# Shaping an antibody against a Flavobacterium receiver domain

Our target is a response regulator receiver domain-containing protein from Flavobacterium, and what we see may be just one domain of it.

Target sequence: MKKHIFIIDDDPISIIILKKNLELIAISEEIVTFSNGKDAFNHLEKEYLKNEQYVIFLDINMPEMNGWEFLNKVEHLITSQNTSIYLLTSSINKADMEKAKQFLLIEKYLSKPICKEVLIEIKEKNKL

The site has two neighboring parts. One is a helical face, where the nonpolar P12, I13, I16, I17 and L24 lie alongside K20, N21 and E23. The other is a largely polar patch of loops bearing D10, N61, S90, S91 and P113, with K112 on an adjacent strand.

Our binder is an antibody Fv with a heavy chain, HC, and a light chain, LC. Numbering runs sequentially along each chain, and residues without a chain label belong to the target.

Starting design: VH: EVQLVESGGGLVKPGGSLKLSCAASGFTDGIYIESWVRQTPEKRLEWVAMISADEDFRYYPDSVKGRFTISRDNAKNTLYLQMSSLRSEDTAMYYCARTEYDEPRQYWGQGTLVTVSA VL: DIQMTQSPASQSASLGESVTITCLASQTVRNRLAWYQQKPGKSPQLLIYAIDNLADGVPSRFSGSGSGTKFSFKISSLQAEDFVSYYCQQSYKLPYTFGGGTKLEIK

The two are predicted to dock like this:
Amino acid sequence: MKKHIFIIDDDPISIIILKKNLELIAISEEIVTFSNGKDAFNHLEKEYLKNEQYVIFLDINMPEMNGWEFLNKVEHLITSQNTSIYLLTSSINKADMEKAKQFLLIEKYLSKPICKEVLIEIKEKNKL
Amino acid sequence: EVQLVESGGGLVKPGGSLKLSCAASGFTDGIYIESWVRQTPEKRLEWVAMISADEDFRYYPDSVKGRFTISRDNAKNTLYLQMSSLRSEDTAMYYCARTEYDEPRQYWGQGTLVTVSA
Amino acid sequence: DIQMTQSPASQSASLGESVTITCLASQTVRNRLAWYQQKPGKSPQLLIYAIDNLADGVPSRFSGSGSGTKFSFKISSLQAEDFVSYYCQQSYKLPYTFGGGTKLEIK
């Protein structure tokens, strides 16, 4: 089964850090990055396949289409059966944590940067 | 020990060019971003260029975009700033800096002075 | 760009006193707020990152607080070496921006 790893974040330094950390734990899958939610949504709308696996690292705070708006738009397009979303923030807060529980697509709500130990857990859980 | 050493500053006329160097030594491999930061005579600090270790990422603020180019020579472990079309407002002390993201650490050089004057 | 407004621009104090410096962001910077110290003739040095985390080797008399758009930096029991300049900086969105600085002078 083909496996996809997406990083959706408007901060290019956050993308670099996460991508390098995934490479350091021997992730072999191609990592595709998007600097905004709109481009990521357009890509999924065109290319999403229910018989392939998706692991998505999604930043909440983005201009134009923030992480919450992205989640609302993809909710009817993609399914938690083959897609796991890791929702990222620079700062954890209780309101966002409770809001994240409302989305079946969201596997975990995490602070940036994601430490190596947590990325290894994500790798193992998703069989990457 | 870890060290960053800038060189190449000097006096240049408006419209001129200058290339700054920053030699790095004592660092281990890791996830890092290297930068040039300038401090004006009014003591204002400004990030003016950033580059990733693999050079896939470069960033410039609008104040210098199109005039400044950051680059690396990985064999020499040296960071460069090529400055062109220099203006009087580019007069500043130029520091190189390295931010490491494995353990949050930041290293700075001593600075090199650039003076743009007719 | 996110503007960082730092106050006061200068502050006088005596040895052993405490001082507080304020930094206001034009929009939220979440927890991506750092404080730097700069001694005369030297480069800036990181003191505090992520609002309230002391960098390695920084004495416990330094502290940070705040959230969102309003941040404070405090030095308790001022020492002679503390009478230098201080800057806040946000690292939430590019370009990363500094406050205008505060020069701390001995009375």

At the outset, HC covers the helix, with HC I31 and HC F57 spanning several side chains and HC D54 pairing with K20. LC mainly faces the loops. Each variant is built on the best design so far, the incumbent, and compared with it. All the structures and binding changes here are computed, and none is measured.

## HC A53Q, LC R30E and LC R32Y

We check HC A53Q, LC R30E and LC R32Y in silico, and together they look like an upgrade.

In CDR-L1, LC R32 rests against S90 but puts a positive charge near K112. Tyrosine keeps the contact without that like charge. LC R30 merely leans on N61, whereas glutamate hydrogen-bonds to both N61 and S90. In CDR-H2, HC Q53 grazes K20, which alanine does not steadily reach, and elsewhere LC L94 loosens its hold on P12. Less repulsion and new hydrogen bonds plausibly help, though we cannot divide the credit. All three replacements carry forward.

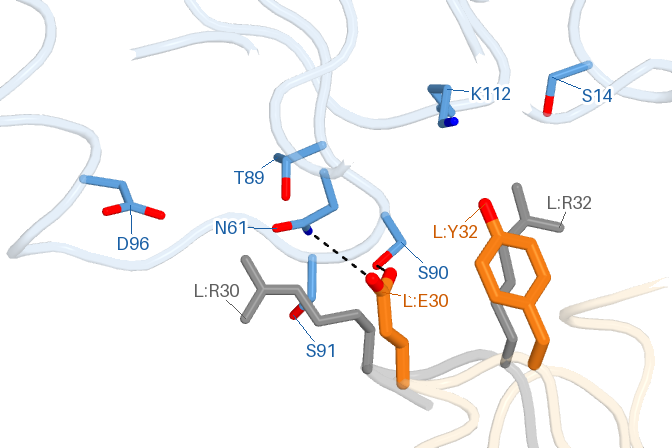
LC R30E and LC R32Y near N61, S90, S91 and K112, with old side chains in gray, new ones in orange and target residues in blue. Each close-up shows one of several predicted models, with close polar atoms joined by dashes; the text counts only contacts that most of the models share.

## HC I31L

If we introduce HC I31L, what we see is far looser predicted binding.

HC I31, in CDR-H1, lies across I17, K20, N21 and L24. With leucine, the model finds no reliable arrangement, so we have no new contacts to read. The two residues are isomers, and leucine's branch, one carbon farther out, may fit this surface poorly. Isoleucine stays.

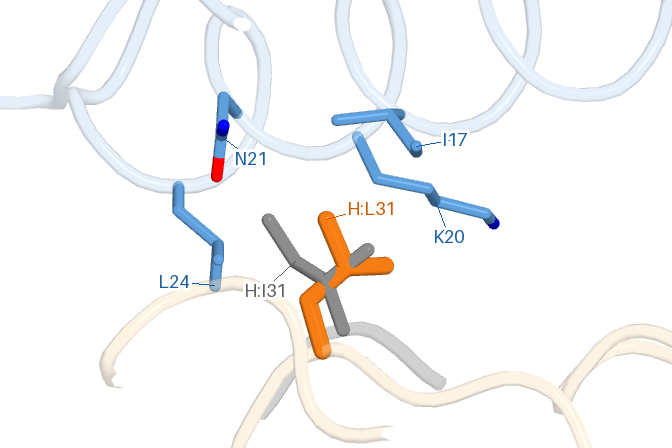
HC I31L beside I17, K20, N21 and L24.

## HC D102P

In the HC D102P variant, predicted recognition of the target is better.

The aspartate in CDR-H3 has no lasting contact, while proline settles against P113. HC Q53 now rests on K20, although HC I33 and HC Y101 both let go of I13. A nonpolar ring is a natural partner for another proline, and it may also stiffen the loop. This becomes the incumbent.

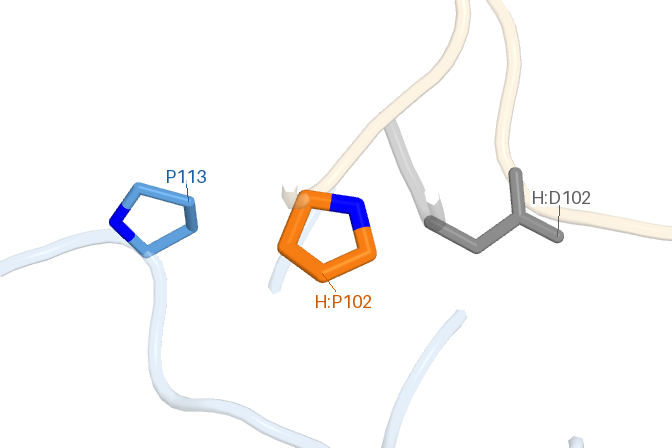
HC D102P beside P113.

## LC Y32W

Next comes LC Y32W, which in the model falls far short of the incumbent.

Tyrosine sits against S90, but tryptophan yields no trustworthy placement. Perhaps the double ring is too bulky for this spot, though we have no contacts to confirm that. We keep tyrosine.

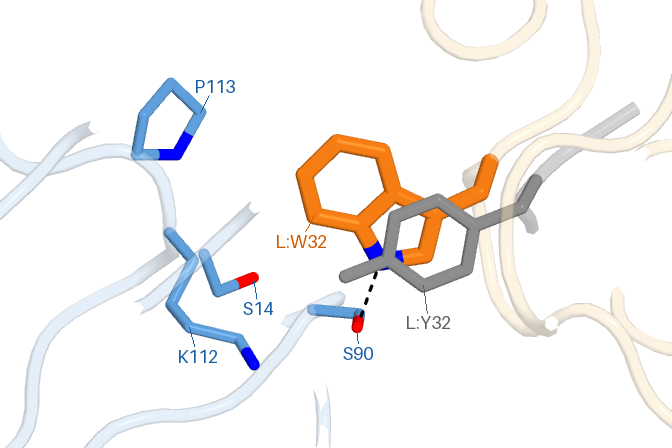
LC Y32W among S14, S90, K112 and P113.

## LC Y92R

We set the LC Y92R variant against the incumbent, and its predicted binding is superior.

This CDR-L3 tyrosine has no steady partner. Arginine forms a salt bridge with D10 and a hydrogen bond to the backbone of N61, a pairing that suits its long, positively charged side chain. Elsewhere, LC Y32 gains a hydrogen bond to K112, and the bridge from HC D54 to K20, which had lapsed, returns. Arginine evidently can help here when it faces an acid, and we carry it forward.

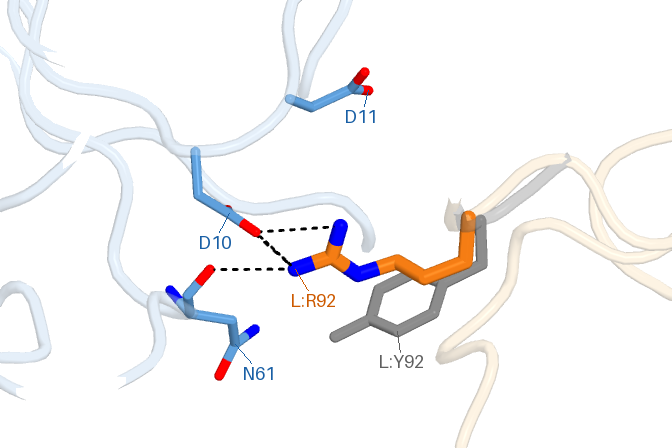
LC Y92R near D10, D11 and N61.

## LC A55M

Checked in silico, LC A55M looks like a wash.

Neither alanine nor methionine at this CDR-L2 position makes steady contact with the target. The extra nonpolar surface seems to have nothing to meet, and alanine remains.

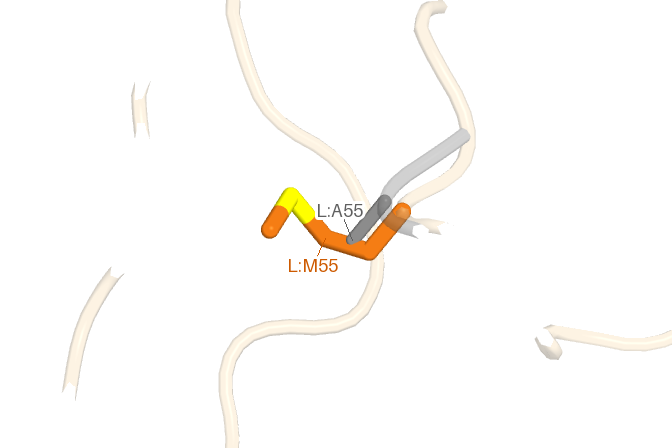
LC A55M, with no target residue close enough to be drawn.

## HC I31T

If we introduce HC I31T, predicted binding holds about steady.

Threonine preserves isoleucine's contacts with I17, K20 and N21. It no longer reaches L24, but it hydrogen-bonds to N21. The polar gain may offset the lost packing, and with no clear advantage the incumbent stands.

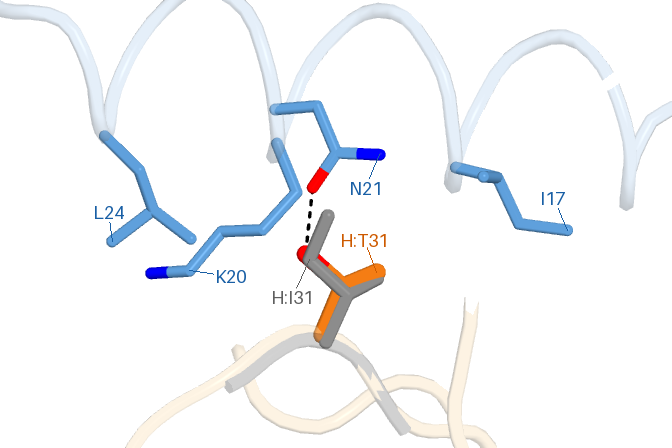
HC I31T beside I17, K20, N21 and L24.

## HC I31N, LC E30D and LC Y32F

In the variant with HC I31N, LC E30D and LC Y32F, computed recognition is much poorer.

HC N31 hydrogen-bonds to N21 and the backbone of I17, but gives up isoleucine's packing with I17 and L24. LC D30, a carbon shorter than glutamate, only skims N61 and S90 and loses the hydrogen bond to S90. LC F32 still meets S90 but lacks the hydroxyl that bonded to K112. HC Q53 and HC D54 also lose their contacts with K20. The losses are spread too widely to blame one replacement, and we keep none.

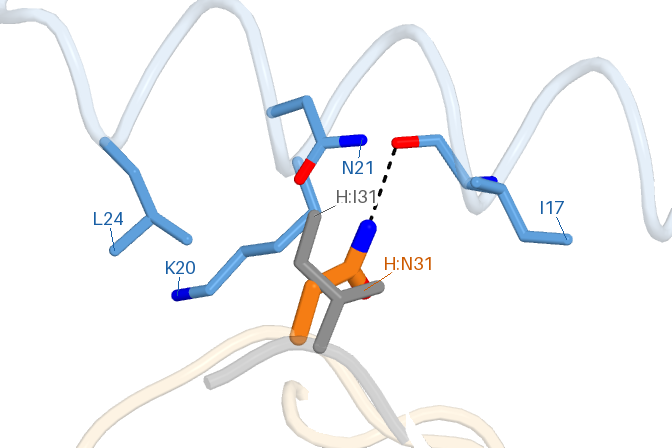
HC I31N beside I17, K20, N21 and L24.

## HC Y101L, LC E30Y and LC R92Y

The set HC Y101L, LC E30Y and LC R92Y underperforms the incumbent by a wide predicted margin.

HC L101 adds I13 to the I17 contact that tyrosine had, and LC L94 regains P12. However, both new LC tyrosines only brush N61, so the bonds to S90, D10 and the N61 backbone disappear. HC Q53 and HC D54 release K20, and HC F57 releases I13. Undoing the helpful LC R92 probably explains part of the drop, while leucine's own effect remains unknown. The set is discarded.

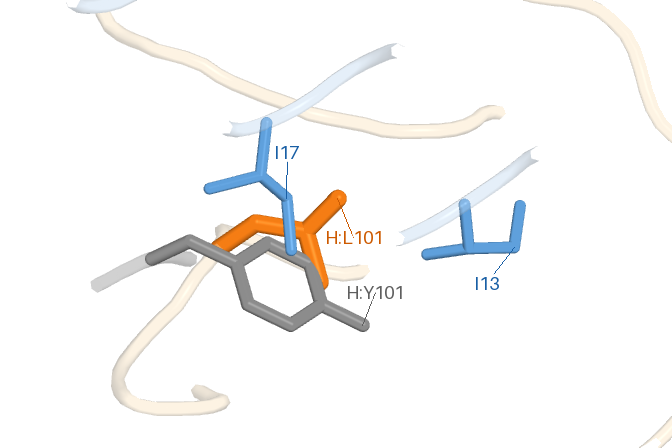
HC Y101L beside I13 and I17.

## LC L94D and LC Y96E

Set against the incumbent, the variant with LC L94D and LC Y96E has far inferior predicted binding.

In CDR-L3, LC L94 lightly touches P12 and I13, and LC Y96 just reaches I13. With the two acids, the model cannot settle on an arrangement. Placing charges beside nonpolar residues may cost them water without supplying a partner, but we cannot separate the two replacements. Neither is retained.

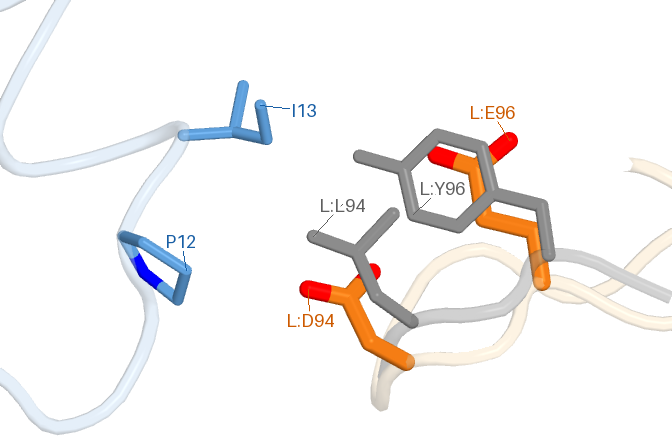
LC L94D and LC Y96E near P12 and I13.

## HC I31M and LC Y32H

We check HC I31M with LC Y32H in silico, and it looks like a major downgrade.

Methionine keeps I17 and K20 and picks up I16, but leaves N21 and L24. Histidine stays against S90 and hydrogen-bonds to it, while tyrosine's bond to K112 is lost. HC Q53 comes off K20, and HC D54 is no longer close to the like-charged E23. The new contacts apparently cannot replace the old, and either replacement could be responsible. The incumbent holds.

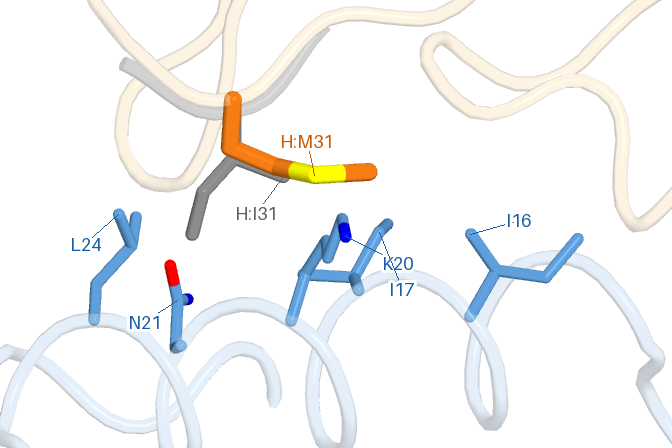
HC I31M among I16, I17, K20, N21 and L24.

## HC S52F, HC Q53W and HC F57L

If we introduce HC S52F, HC Q53W and HC F57L, we see much looser modelled binding.

In the incumbent, HC S52 meets I16, HC Q53 meets K20, and HC F57 covers P12, I13 and I16. The variant gives no dependable structure for these contacts. Two large adjacent rings may crowd CDR-H2, and leucine may cover less than phenylalanine, but both ideas are conjecture. We leave all three behind.

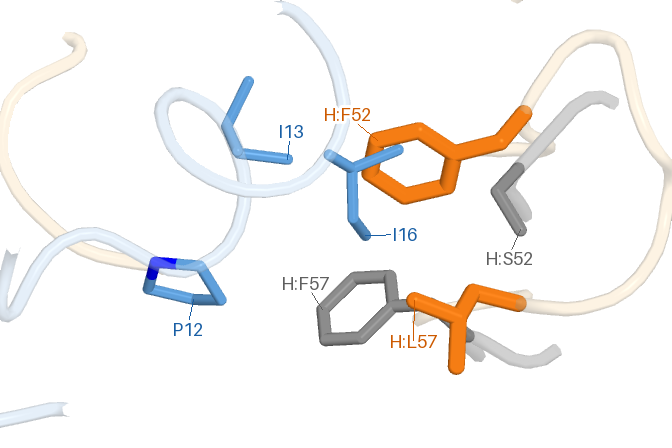
HC F57L and HC S52F near P12, I13 and I16.

## HC S52N and HC P104I

In the variant with HC S52N and HC P104I, predicted recognition is better.

Asparagine lies against I16, just as serine does. At HC position 104, in CDR-H3, neither proline nor isoleucine has a steady target contact. The one gain is elsewhere, with LC N31 resting on S91 again. These contacts do little to explain the result, though a change in loop shape is conceivable. Both replacements join the incumbent.

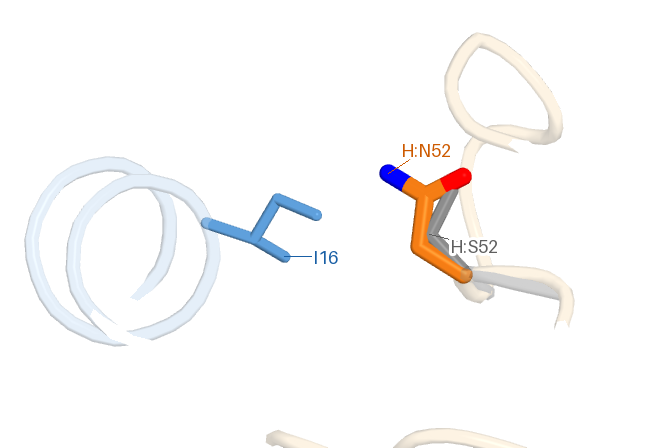
HC S52N beside I16.

## HC I31V, HC D54S and LC L94I

The set HC I31V, HC D54S and LC L94I underperforms the incumbent in the prediction.

Valine retains all of isoleucine's partners. LC I94 stays marginal, grazing I13 as well as P12, and HC M50 gains a contact with I13. HC S54 has no steady partner, so it sheds the like-charge approach to E23 but also the salt bridge to K20. HC Q53 loses K20 too. Releasing that lysine is a plausible cause, though no variant isolates it. We do not adopt the set.

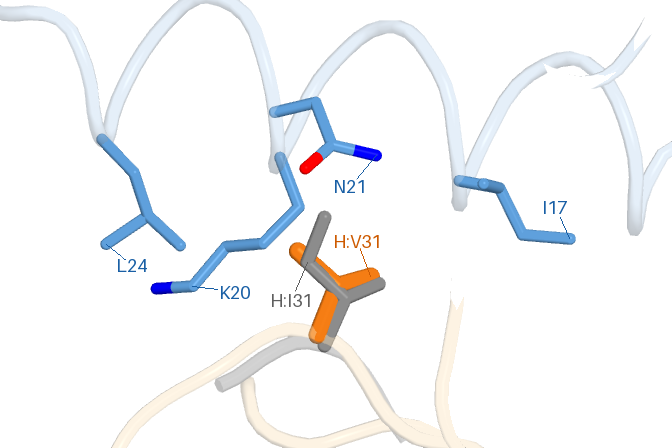
HC I31V beside I17, K20, N21 and L24.

## HC I31A

We set HC I31A against the incumbent, and its predicted binding is about indistinguishable.

Alanine still touches I17 and K20. It loses the packing with N21 and L24, but its backbone hydrogen-bonds to N21. Since so small a residue suffices while leucine fares badly, fit seems to matter more here than nonpolar bulk. Isoleucine remains.

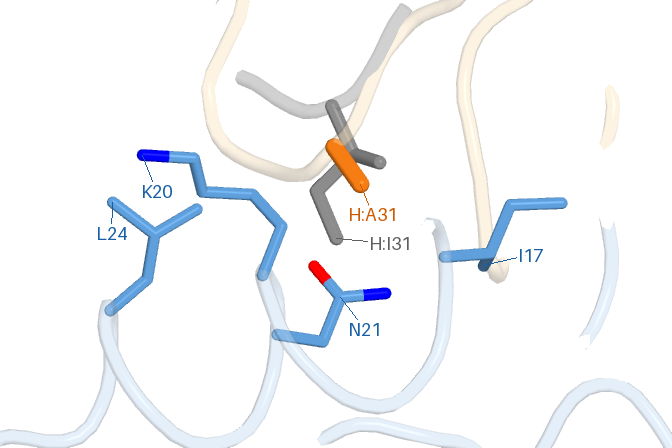
HC I31A beside I17, K20, N21 and L24.

## HC I31T with HC N52 and HC I104 in place

Checked in silico on the current incumbent, HC I31T again looks like a wash.

Threonine rests on I17 and K20, exchanging isoleucine's packing with N21 and L24 for a hydrogen bond to N21. That trade appears roughly even in both backgrounds, so the incumbent is unchanged.

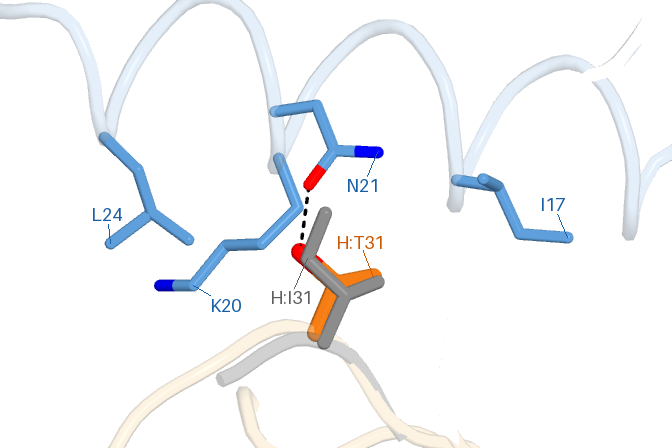
HC I31T beside I17, K20, N21 and L24.

## What this target wants

The best design overall carries HC S52N, HC A53Q, HC D102P and HC P104I, with LC R30E, LC R32Y and LC Y92R. Its predicted binding is far better than the starting design's, and its modelled interface is confident.

Final design: VH: EVQLVESGGGLVKPGGSLKLSCAASGFTDGIYIESWVRQTPEKRLEWVAMINQDEDFRYYPDSVKGRFTISRDNAKNTLYLQMSSLRSEDTAMYYCARTEYPEIRQYWGQGTLVTVSA VL: DIQMTQSPASQSASLGESVTITCLASQTVENYLAWYQQKPGKSPQLLIYAIDNLADGVPSRFSGSGSGTKFSFKISSLQAEDFVSYYCQQSRKLPYTFGGGTKLEIK

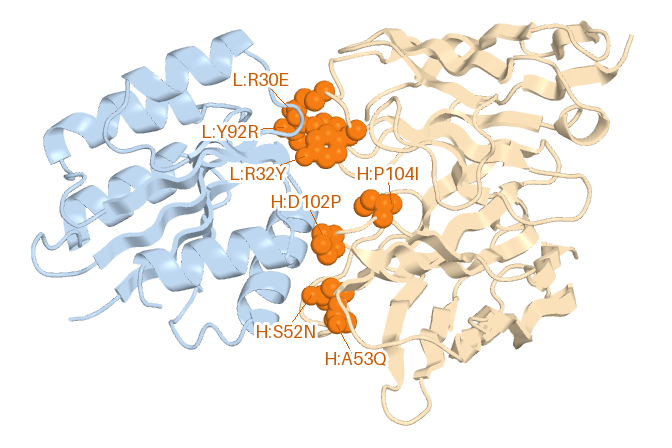
The final complex, with the target in pale blue, the binder in pale orange and side chains that differ from the start as orange spheres.

Along the helix, the predictions favor well-fitted packing. HC F57 covers P12, I13 and I16, HC N52 adjoins I16, and HC Y101 meets I17. HC position 31 accepts isoleucine, threonine or alanine. K20 is held by HC Q53 and the acidic HC D54.

At the loops, they favor polar side chains with enough reach: arginine at LC 92 for D10 and the N61 backbone, glutamate at LC 30 for N61 and S90, and tyrosine at LC 32 for S90 and K112. LC N31 adds a bond to the S90 backbone, and HC P102 offers a nonpolar ring to P113. The clearest individual gains come from LC R92 and HC P102, both of which engage the target from previously idle positions.

The predictions argue directly against leucine at HC 31 and tryptophan at LC 32. Less certainly, since these changes come in groups, they discourage acids beside P12 and I13, added bulk at HC 52 and 53, a positive charge near K112, and giving up the polar bonds to K20, S90 or K112.